# Tuning a minibinder against an archaeal prefoldin subunit

The starting design is a 73-residue minibinder that lies edge to edge with a strand of its target, prefoldin subunit beta from Archaea. The structures and every effect on binding described here are computed by a structure-predicting model, not measured.

Target: MVEDKEIELQSLQQQLQLLSLQKQQLKIQSEEIDHSLNEIEKAKGEMYRLVGPILIKSTKEEIVKDLNDRKSTIDARLQILEKQEDRIKKQITELRSKK

Starting binder: SSDEVHIIAVGGGDQVTADDVRKAMDMLRRKQRENAGQDDEEQQSIQRALDALERILRRAERRERRRRRLQNQ

Computed backbone of the complex, before any changes:
Amino acid sequence: MVEDKEIELQSLQQQLQLLSLQKQQLKIQSEEIDHSLNEIEKAKGEMYRLVGPILIKSTKEEIVKDLNDRKSTIDARLQILEKQEDRIKKQITELRSKK
Amino acid sequence: SSDEVHIIAVGGGDQVTADDVRKAMDMLRRKQRENAGQDDEEQQSIQRALDALERILRRAERRERRRRRLQNQ
Repeated sequence: MVEDKEIELQSLQQQLQLLSLQKQQLKIQSEEIDHSLNEIEKAKGEMYRLVGPILIKSTKEEIVKDLNDRKSTIDARLQILEKQEDRIKKQITELRSKK
Repeated sequence: SSDEVHIIAVGGGDQVTADDVRKAMDMLRRKQRENAGQDDEEQQSIQRALDALERILRRAERRERRRRRLQNQ
């Protein structure tokens, strides 16, 4: 009844908070990739990839390709999270309109 | 002949952490100590890589502080 609806609303709101945090973390990663791509555009000299604590010599072309692939993956994950967010918001709205 | 060293942090799906950068710097500092008084060109190359890693460390630390603030809002 009313108690059950309020418990479900709290659960849905907690899910929204988790999704919002996950989106923020992905946005930070996307911004760092954009920064790195901008720095590489201006870069000359030796280039390395840092994989964990390991430095691996690389080329501009390899790094740009890897960064673009990672960016595309992050953007796709953001789209998925946005759709999940919208679904939960609809569930909250529908639940609140039941009385 | 290289004027600068550029290091791009690339994880296997995740961004490098400040701890990983500190570990990379520690490994290079060890290599620098082991090579002390030997190959001047290698010493300069290691120092350039350490300087680049320091910039990456500061960026990772700022990112991690920003992430904590967003979690606390």

Binder residues E4, H6, I8 and V10 make backbone hydrogen bonds with target E46, Y48 and L50, while the I8 side chain nestles among target I40, I63 and L67. The binder's first helix rests against target P53, and R63 on its second helix forms a salt bridge with target E32.

Each round mutates the best design so far, the template, and is compared with it. Mutated positions always belong to the binder.

## The strand and its flanking helices

Round 1: what does E to K at position 4 do?

Prediction: Predicted affinity holds steady, and the template stays. This loop residue keeps its backbone hydrogen bond with target E46, a bond that needs no particular side-chain charge. Binder V16 loses contact with target L50 at no evident cost.

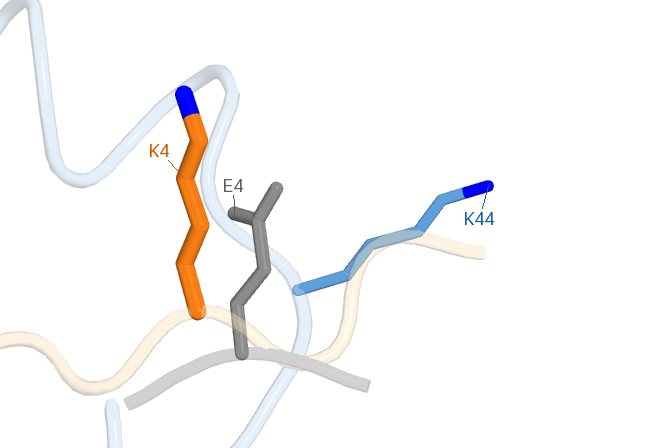
E to K at position 4 near target K44, with the old side chain gray, the new one orange and target residues blue. These views use one predicted model apiece and draw its polar contacts as dashes; the discussion ignores those that don't recur across predictions.

Round 2: how about R to W at position 59?

Prediction: The calculation disfavors it, so it is dropped. This second-helix arginine only grazes target E39. With tryptophan the model cannot place the binder reliably, perhaps because a neutral ring suits the acidic neighborhood less well.

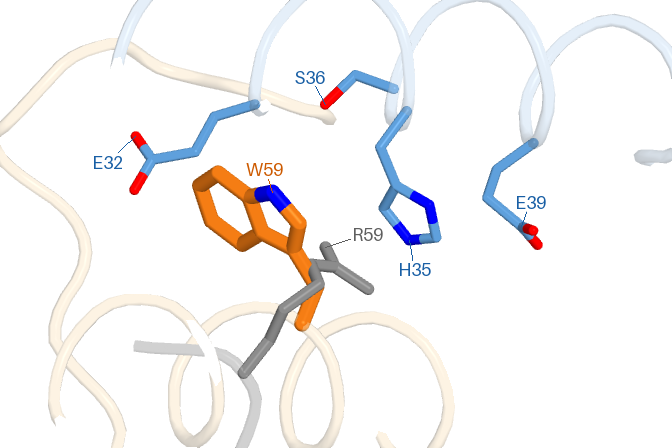
R to W at position 59, with target E32, H35, S36 and E39.

Round 3: what comes of E to I at position 4, I to V at 8 and D to E at 20?

Prediction: Predicted affinity falls, and none is kept. In the template, E4 and I8 pair with the target strand and D20 leans on target G52 and P53. Valine might fill I8's hydrophobic pocket less fully, but the variant's pose is uncertain and no single mutation can be blamed.

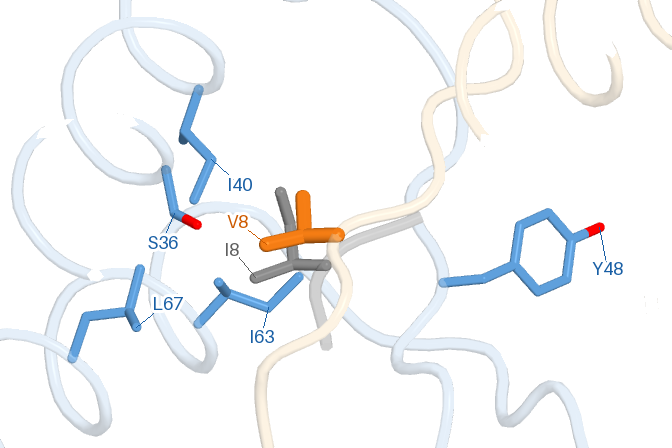
I to V at position 8, with target S36, I40, Y48, I63 and L67.

Round 4: does V to I at position 10 matter?

Prediction: The calculation is indifferent, so valine stays. In this loop just past the strand, isoleucine gives up the backbone bond with target L50 and reaches target D66, L67 and R70, apparently an even trade.

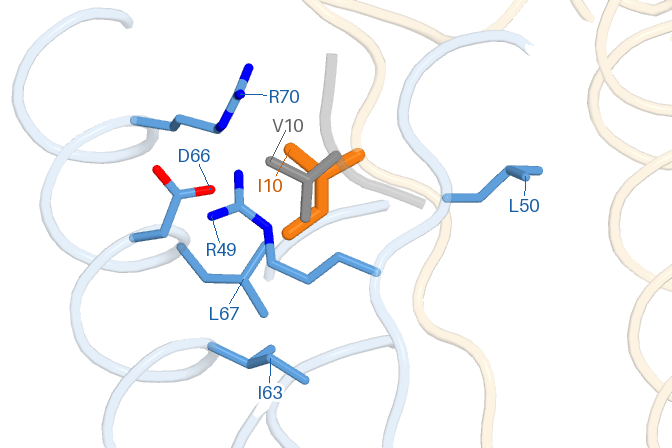
V to I at position 10, with target R49, L50, D66, L67 and R70.

Round 5: what about V to H at position 5, V to T at 16 and L to V at 53?

Prediction: The set is disfavored by the calculation and discarded. Originally V5 sits against target E46 and Y48, V16 meets target L50, and L53 brushes target L50 and L55. More polar or smaller replacements could weaken this hydrophobic cover, though no dependable pose emerges to confirm it.

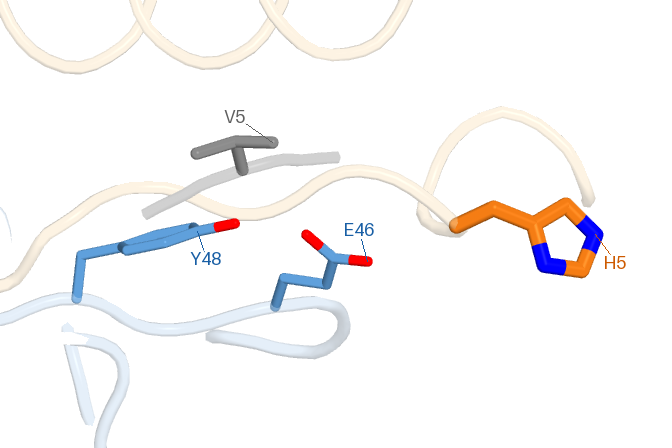
V to H at position 5, laid onto the earlier design's pose, with target E46 and Y48.

Round 6: what happens with D to E at position 14?

Prediction: Predicted affinity is essentially unchanged, as is the template. The loop aspartate only skims target R70 and glutamate finds no lasting partner, so little seems to be at stake.

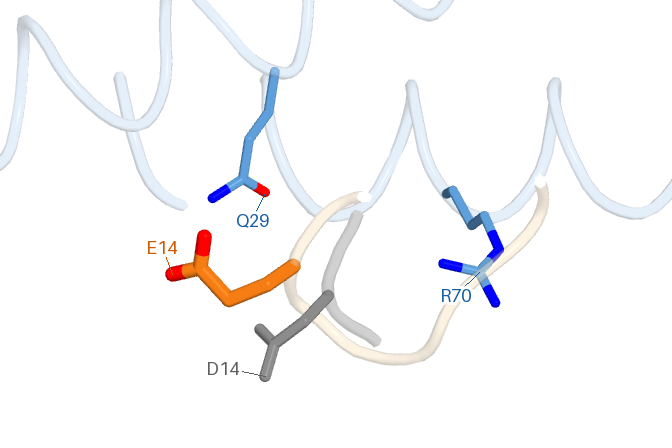
D to E at position 14, with target Q29 and R70.

Round 7: and L to F at position 53 with Q to N at 71?

Prediction: Predicted affinity decreases, and both are set aside. On the second helix, L53 lightly contacts target L50 and L55, while Q71 has no regular partner. Phenylalanine may crowd its surroundings, but the variant's placement is too doubtful to tell.

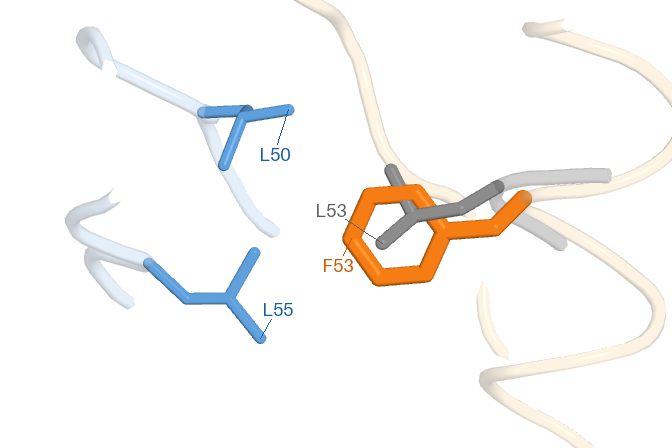
L to F at position 53, with target L50 and L55.

## The loop after the strand

Round 8: what follows from V to F at position 10, K to Q at 23 and S to H at 45?

Prediction: Predicted affinity rises sharply, and this becomes the template. F10 exchanges valine's backbone bond with target L50 for contacts with target R49, V51, D66 and R70, where a broad ring can lie along long side chains. Q23 rests on target P53 as lysine did. H45, replacing an unengaged serine on the second helix, touches target E46 and hydrogen-bonds to target Y48. This round alone cannot divide the credit.

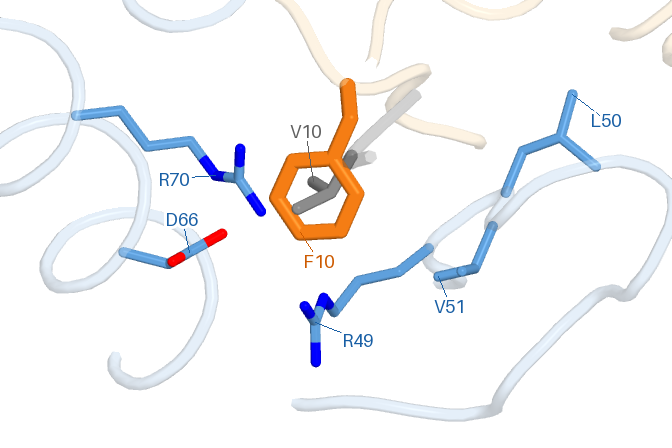
V to F at position 10, with target R49, L50, V51, D66 and R70.

Round 9: what does the reversal, F to V at position 10, do?

Prediction: Predicted affinity falls, so phenylalanine stays. Valine recovers the backbone bond with target L50 but keeps only target R49 among the ring's partners. Binder R59 also loses the template's links to target E32 and H35. The ring evidently contributes in this template.

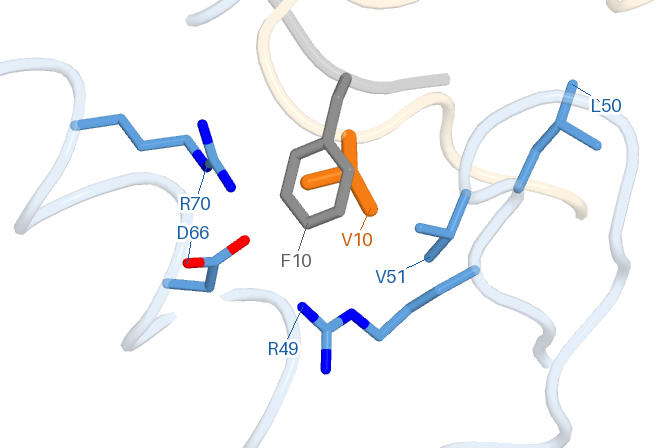
F to V at position 10, with target R49, L50, V51, D66 and R70.

## The second helix

Round 10: how do R to Y at position 59 and R to M at 66 fare?

Prediction: The calculation disfavors the pair, and the arginines remain. R59 forms a salt bridge with target E32 and leans on H35, while R66 bridges to target E31 and touches I28. Neither neutral replacement holds a contact, consistent with this acidic target helix preferring positive partners.

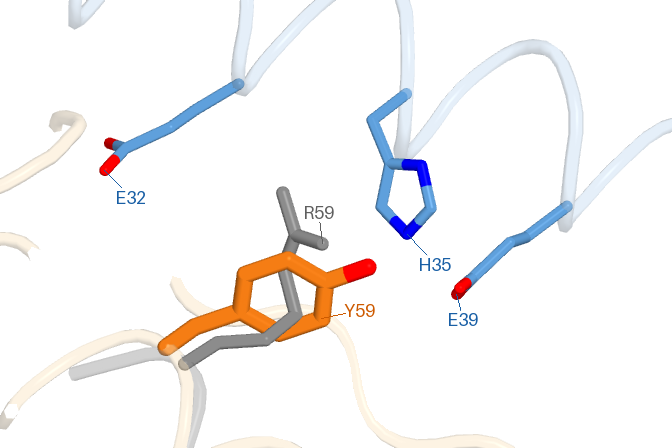
R to Y at position 59, with target E32, H35 and E39.

Round 11: what about A to Q at position 24, R to Y at 59 and Q to I at 73?

Prediction: Predicted affinity drops steeply, and nothing carries forward. No trustworthy pose is found. Tyrosine cannot make R59's salt bridge, and glutamine may be too large where A24 meets target P53. The terminal Q73 has no steady contact to lose. Their separate effects are unknown.

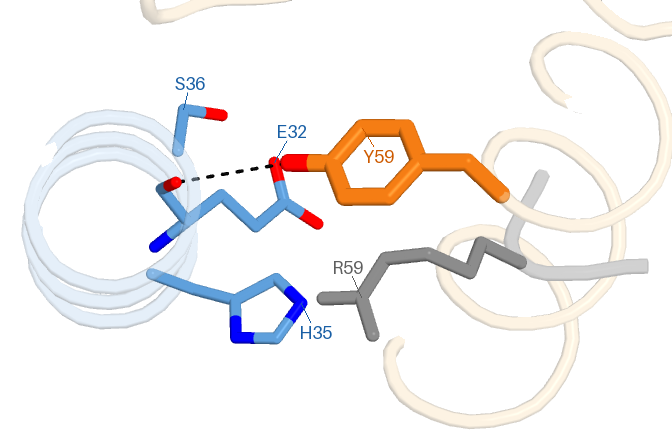
R to Y at position 59, with target E32, H35 and S36.

Round 12: what does R to L at position 59 do alone?

Prediction: Predicted affinity decreases, leaving the template in place. Leucine loses target E32 and H35. Binder R63 also lets go of target I28 and its side-chain packing with E32, and R66 loses its bridge to target E31. R59 thus seems to help seat the whole helix.

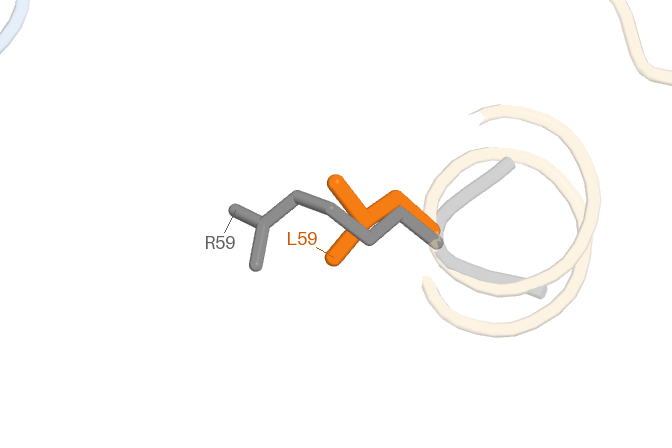
R to L at position 59, with the old binder laid onto the new pose and no target residue close enough to draw.

## The paired strands

Round 13: what is the effect of H to N at position 6?

Prediction: The calculation favors it, making it the new template. Asparagine keeps histidine's strand pairing, its contact with target A43 and its hydrogen bond to the target K44 backbone. It adds contact with target M47 and a hydrogen bond to the E46 backbone, suggesting that a compact amide fits this turn well. Elsewhere, binder R67 gains target I28, while H45 leaves target E46.

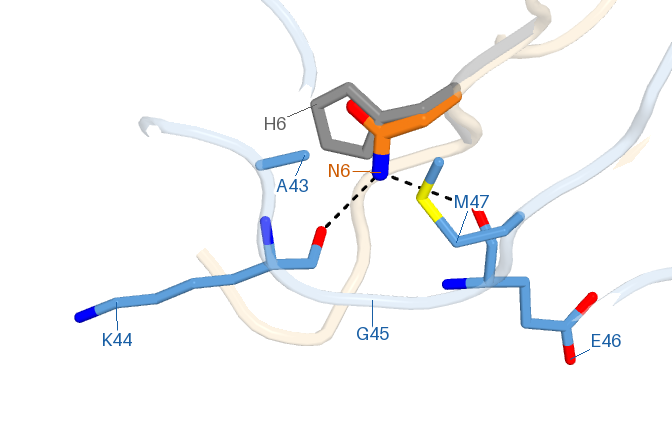
H to N at position 6, with target A43, K44, G45, E46 and M47.

Round 14: how about E to R at position 4, V to I at 5 and I to F at 8?

Prediction: The trio is strongly disfavored by the calculation and dropped. Strand pairing survives, and I5 meets target Y48 as valine did. However, R4 lacks glutamate's hydrogen bond to the target K44 backbone, and F8 keeps target I40 and I63 but loses S36. Binder R59's bridge to target E32 also breaks, despite new contacts from D14 and Q15. The bulky ring may shift the binder, but it is not tested alone.

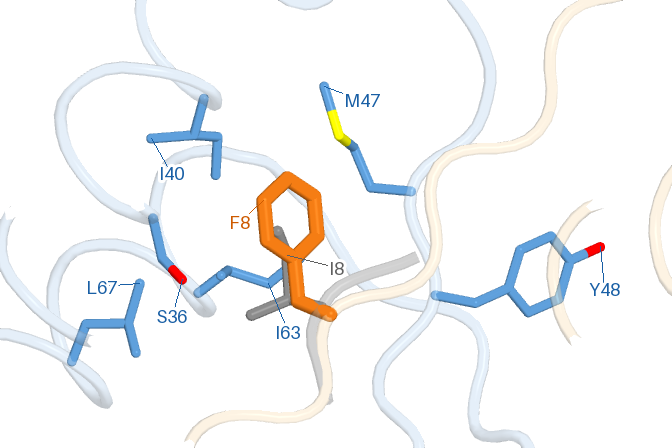
I to F at position 8, with target S36, I40, M47, Y48, I63 and L67.

Round 15: what comes of A to P at position 9 and M to R at 27?

Prediction: Predicted affinity increases, and both join the template. P9 only brushes target S36 and L50, whereas alanine sits firmly against L50. R27, on the first helix, stays as marginal to target P53 and I54 as methionine. These contacts do not explain the gain. Proline might shape the following loop, since binder F10 gains target V51 and D14 now hydrogen-bonds to target Q29.

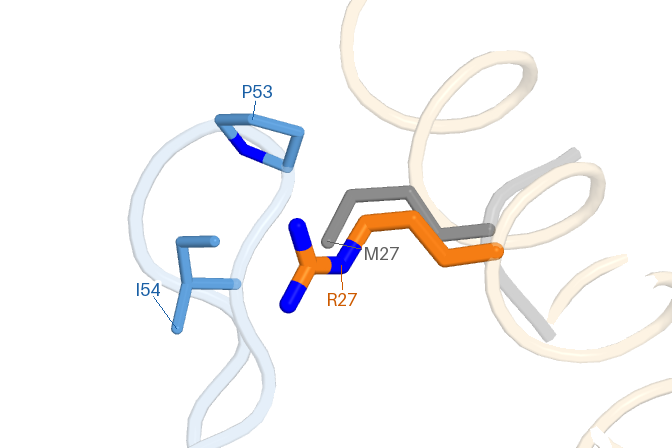
M to R at position 27, with target P53 and I54.

## Around the target's helices

Round 16: does A to V at position 60 matter?

Prediction: Predicted affinity falls, so alanine stays. Neither residue engages the target, but neighboring R59 loses its close packing with target E32. Branched valine is a poorer helix former and may disturb the helix indirectly.

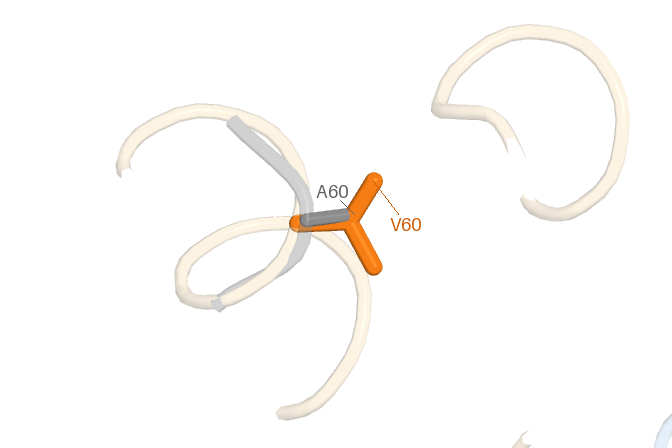
A to V at position 60, with no target residue close enough to draw.

Round 17: what does F to V at position 10 do in this template?

Prediction: Predicted affinity stays about level, and F10 is retained. Both residues make the backbone bond with target L50, and valine trades target V51 for D66, L67 and R70. Binder Q15 replaces D14 against target Q29. Set beside round 9, this suggests the ring's value depends on the surrounding sequence.

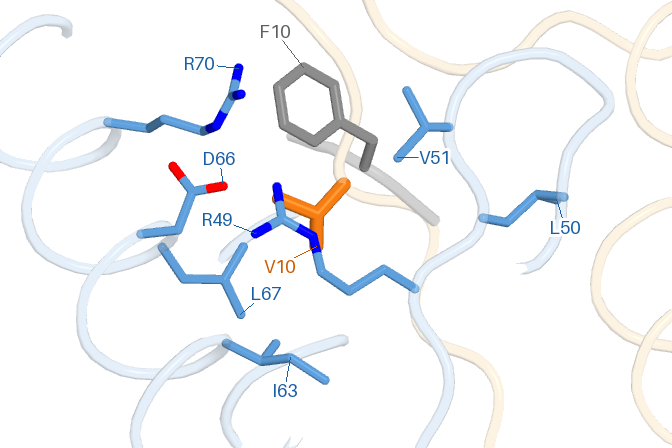
F to V at position 10, with target L50, V51, D66, L67 and R70.

Round 18: what about N to Y at position 6, I to S at 8 and D to Y at 14?

Prediction: The calculation shows no clear preference, so the template stands. Y6 gives up asparagine's side-chain hydrogen bonds but extends to target E39, I40 and I63. S8 loses target I40, keeps I63 and touches R49, so the tyrosine may cover space that isoleucine vacates. Y14 leaves target Q29 to hydrogen-bond with the G52 backbone.

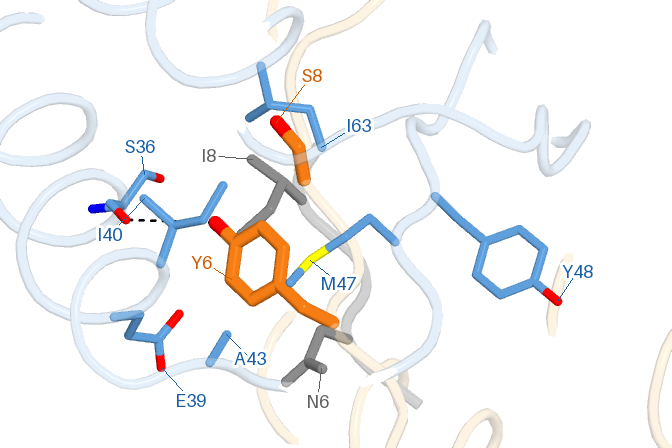
N to Y at position 6 and I to S at 8, with target E39, I40, A43, M47 and I63.

Round 19: how do S to W at position 1, R to K at 59 and L to W at 70 fare?

Prediction: Predicted affinity decreases greatly, and all are discarded. The new residues hold none of the old contacts: S1's faint one with target K44, R59's with target E32 and H35, or L70's with target Q24. Positive charge alone may not suffice at 59, though the tryptophans could be responsible.

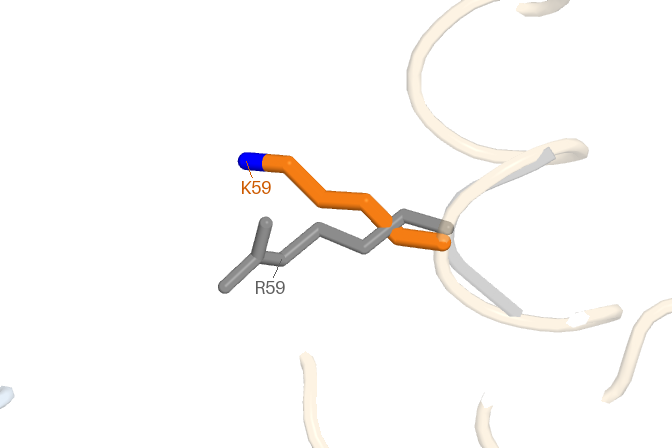
R to K at position 59, with the old binder laid onto the new pose and no target residue close enough to draw.

## What this target wants

The best design overall comes from round 15: SSDEVNIIPFGGGDQVTADDVRQAMDRLRRKQRENAGQDDEEQQHIQRALDALERILRRAERRERRRRRLQNQ

It carries N6, P9, F10, Q23, R27 and H45. Its modelled interface is confident, and its predicted affinity is far above that of the start.

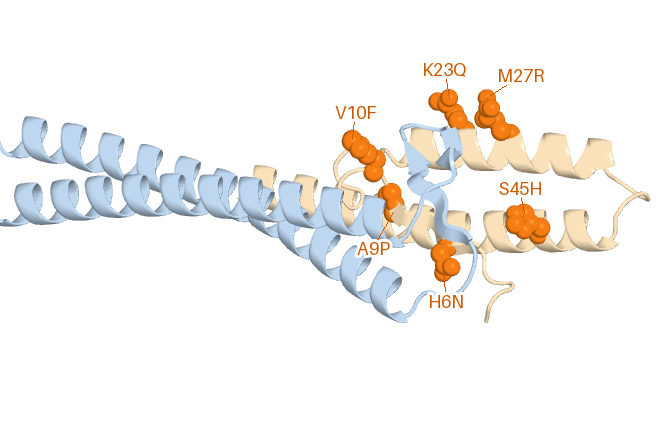
The final complex, target pale blue and binder pale orange, with side chains that differ from the start as orange spheres.

The predictions favor a binder strand paired with target E46, Y48 and L50. Along it, they favor asparagine at 6 to bond with the target's turn and isoleucine at 8 against target I40 and I63, although tyrosine at 6 with serine at 8 is tolerated in one combination. Position 10 suits a hydrophobic residue, with phenylalanine ahead of or level with valine, depending on the template.

Around the strand, the favored design keeps V5, I7 and V16 against target Y48, L55 and L50, a small A24 against target P53, and a hydrogen bond from H45 to target Y48. P9 and R27 are supported only as a pair.

On the second helix, the predictions favor arginines at 59, 63 and 66 facing target E31 and E32. They argue against replacing R59, since every variant that does so fares worse, and against valine at 60. Bulky rings at 8, 53 and 70 also call for caution, though each appears only alongside other mutations.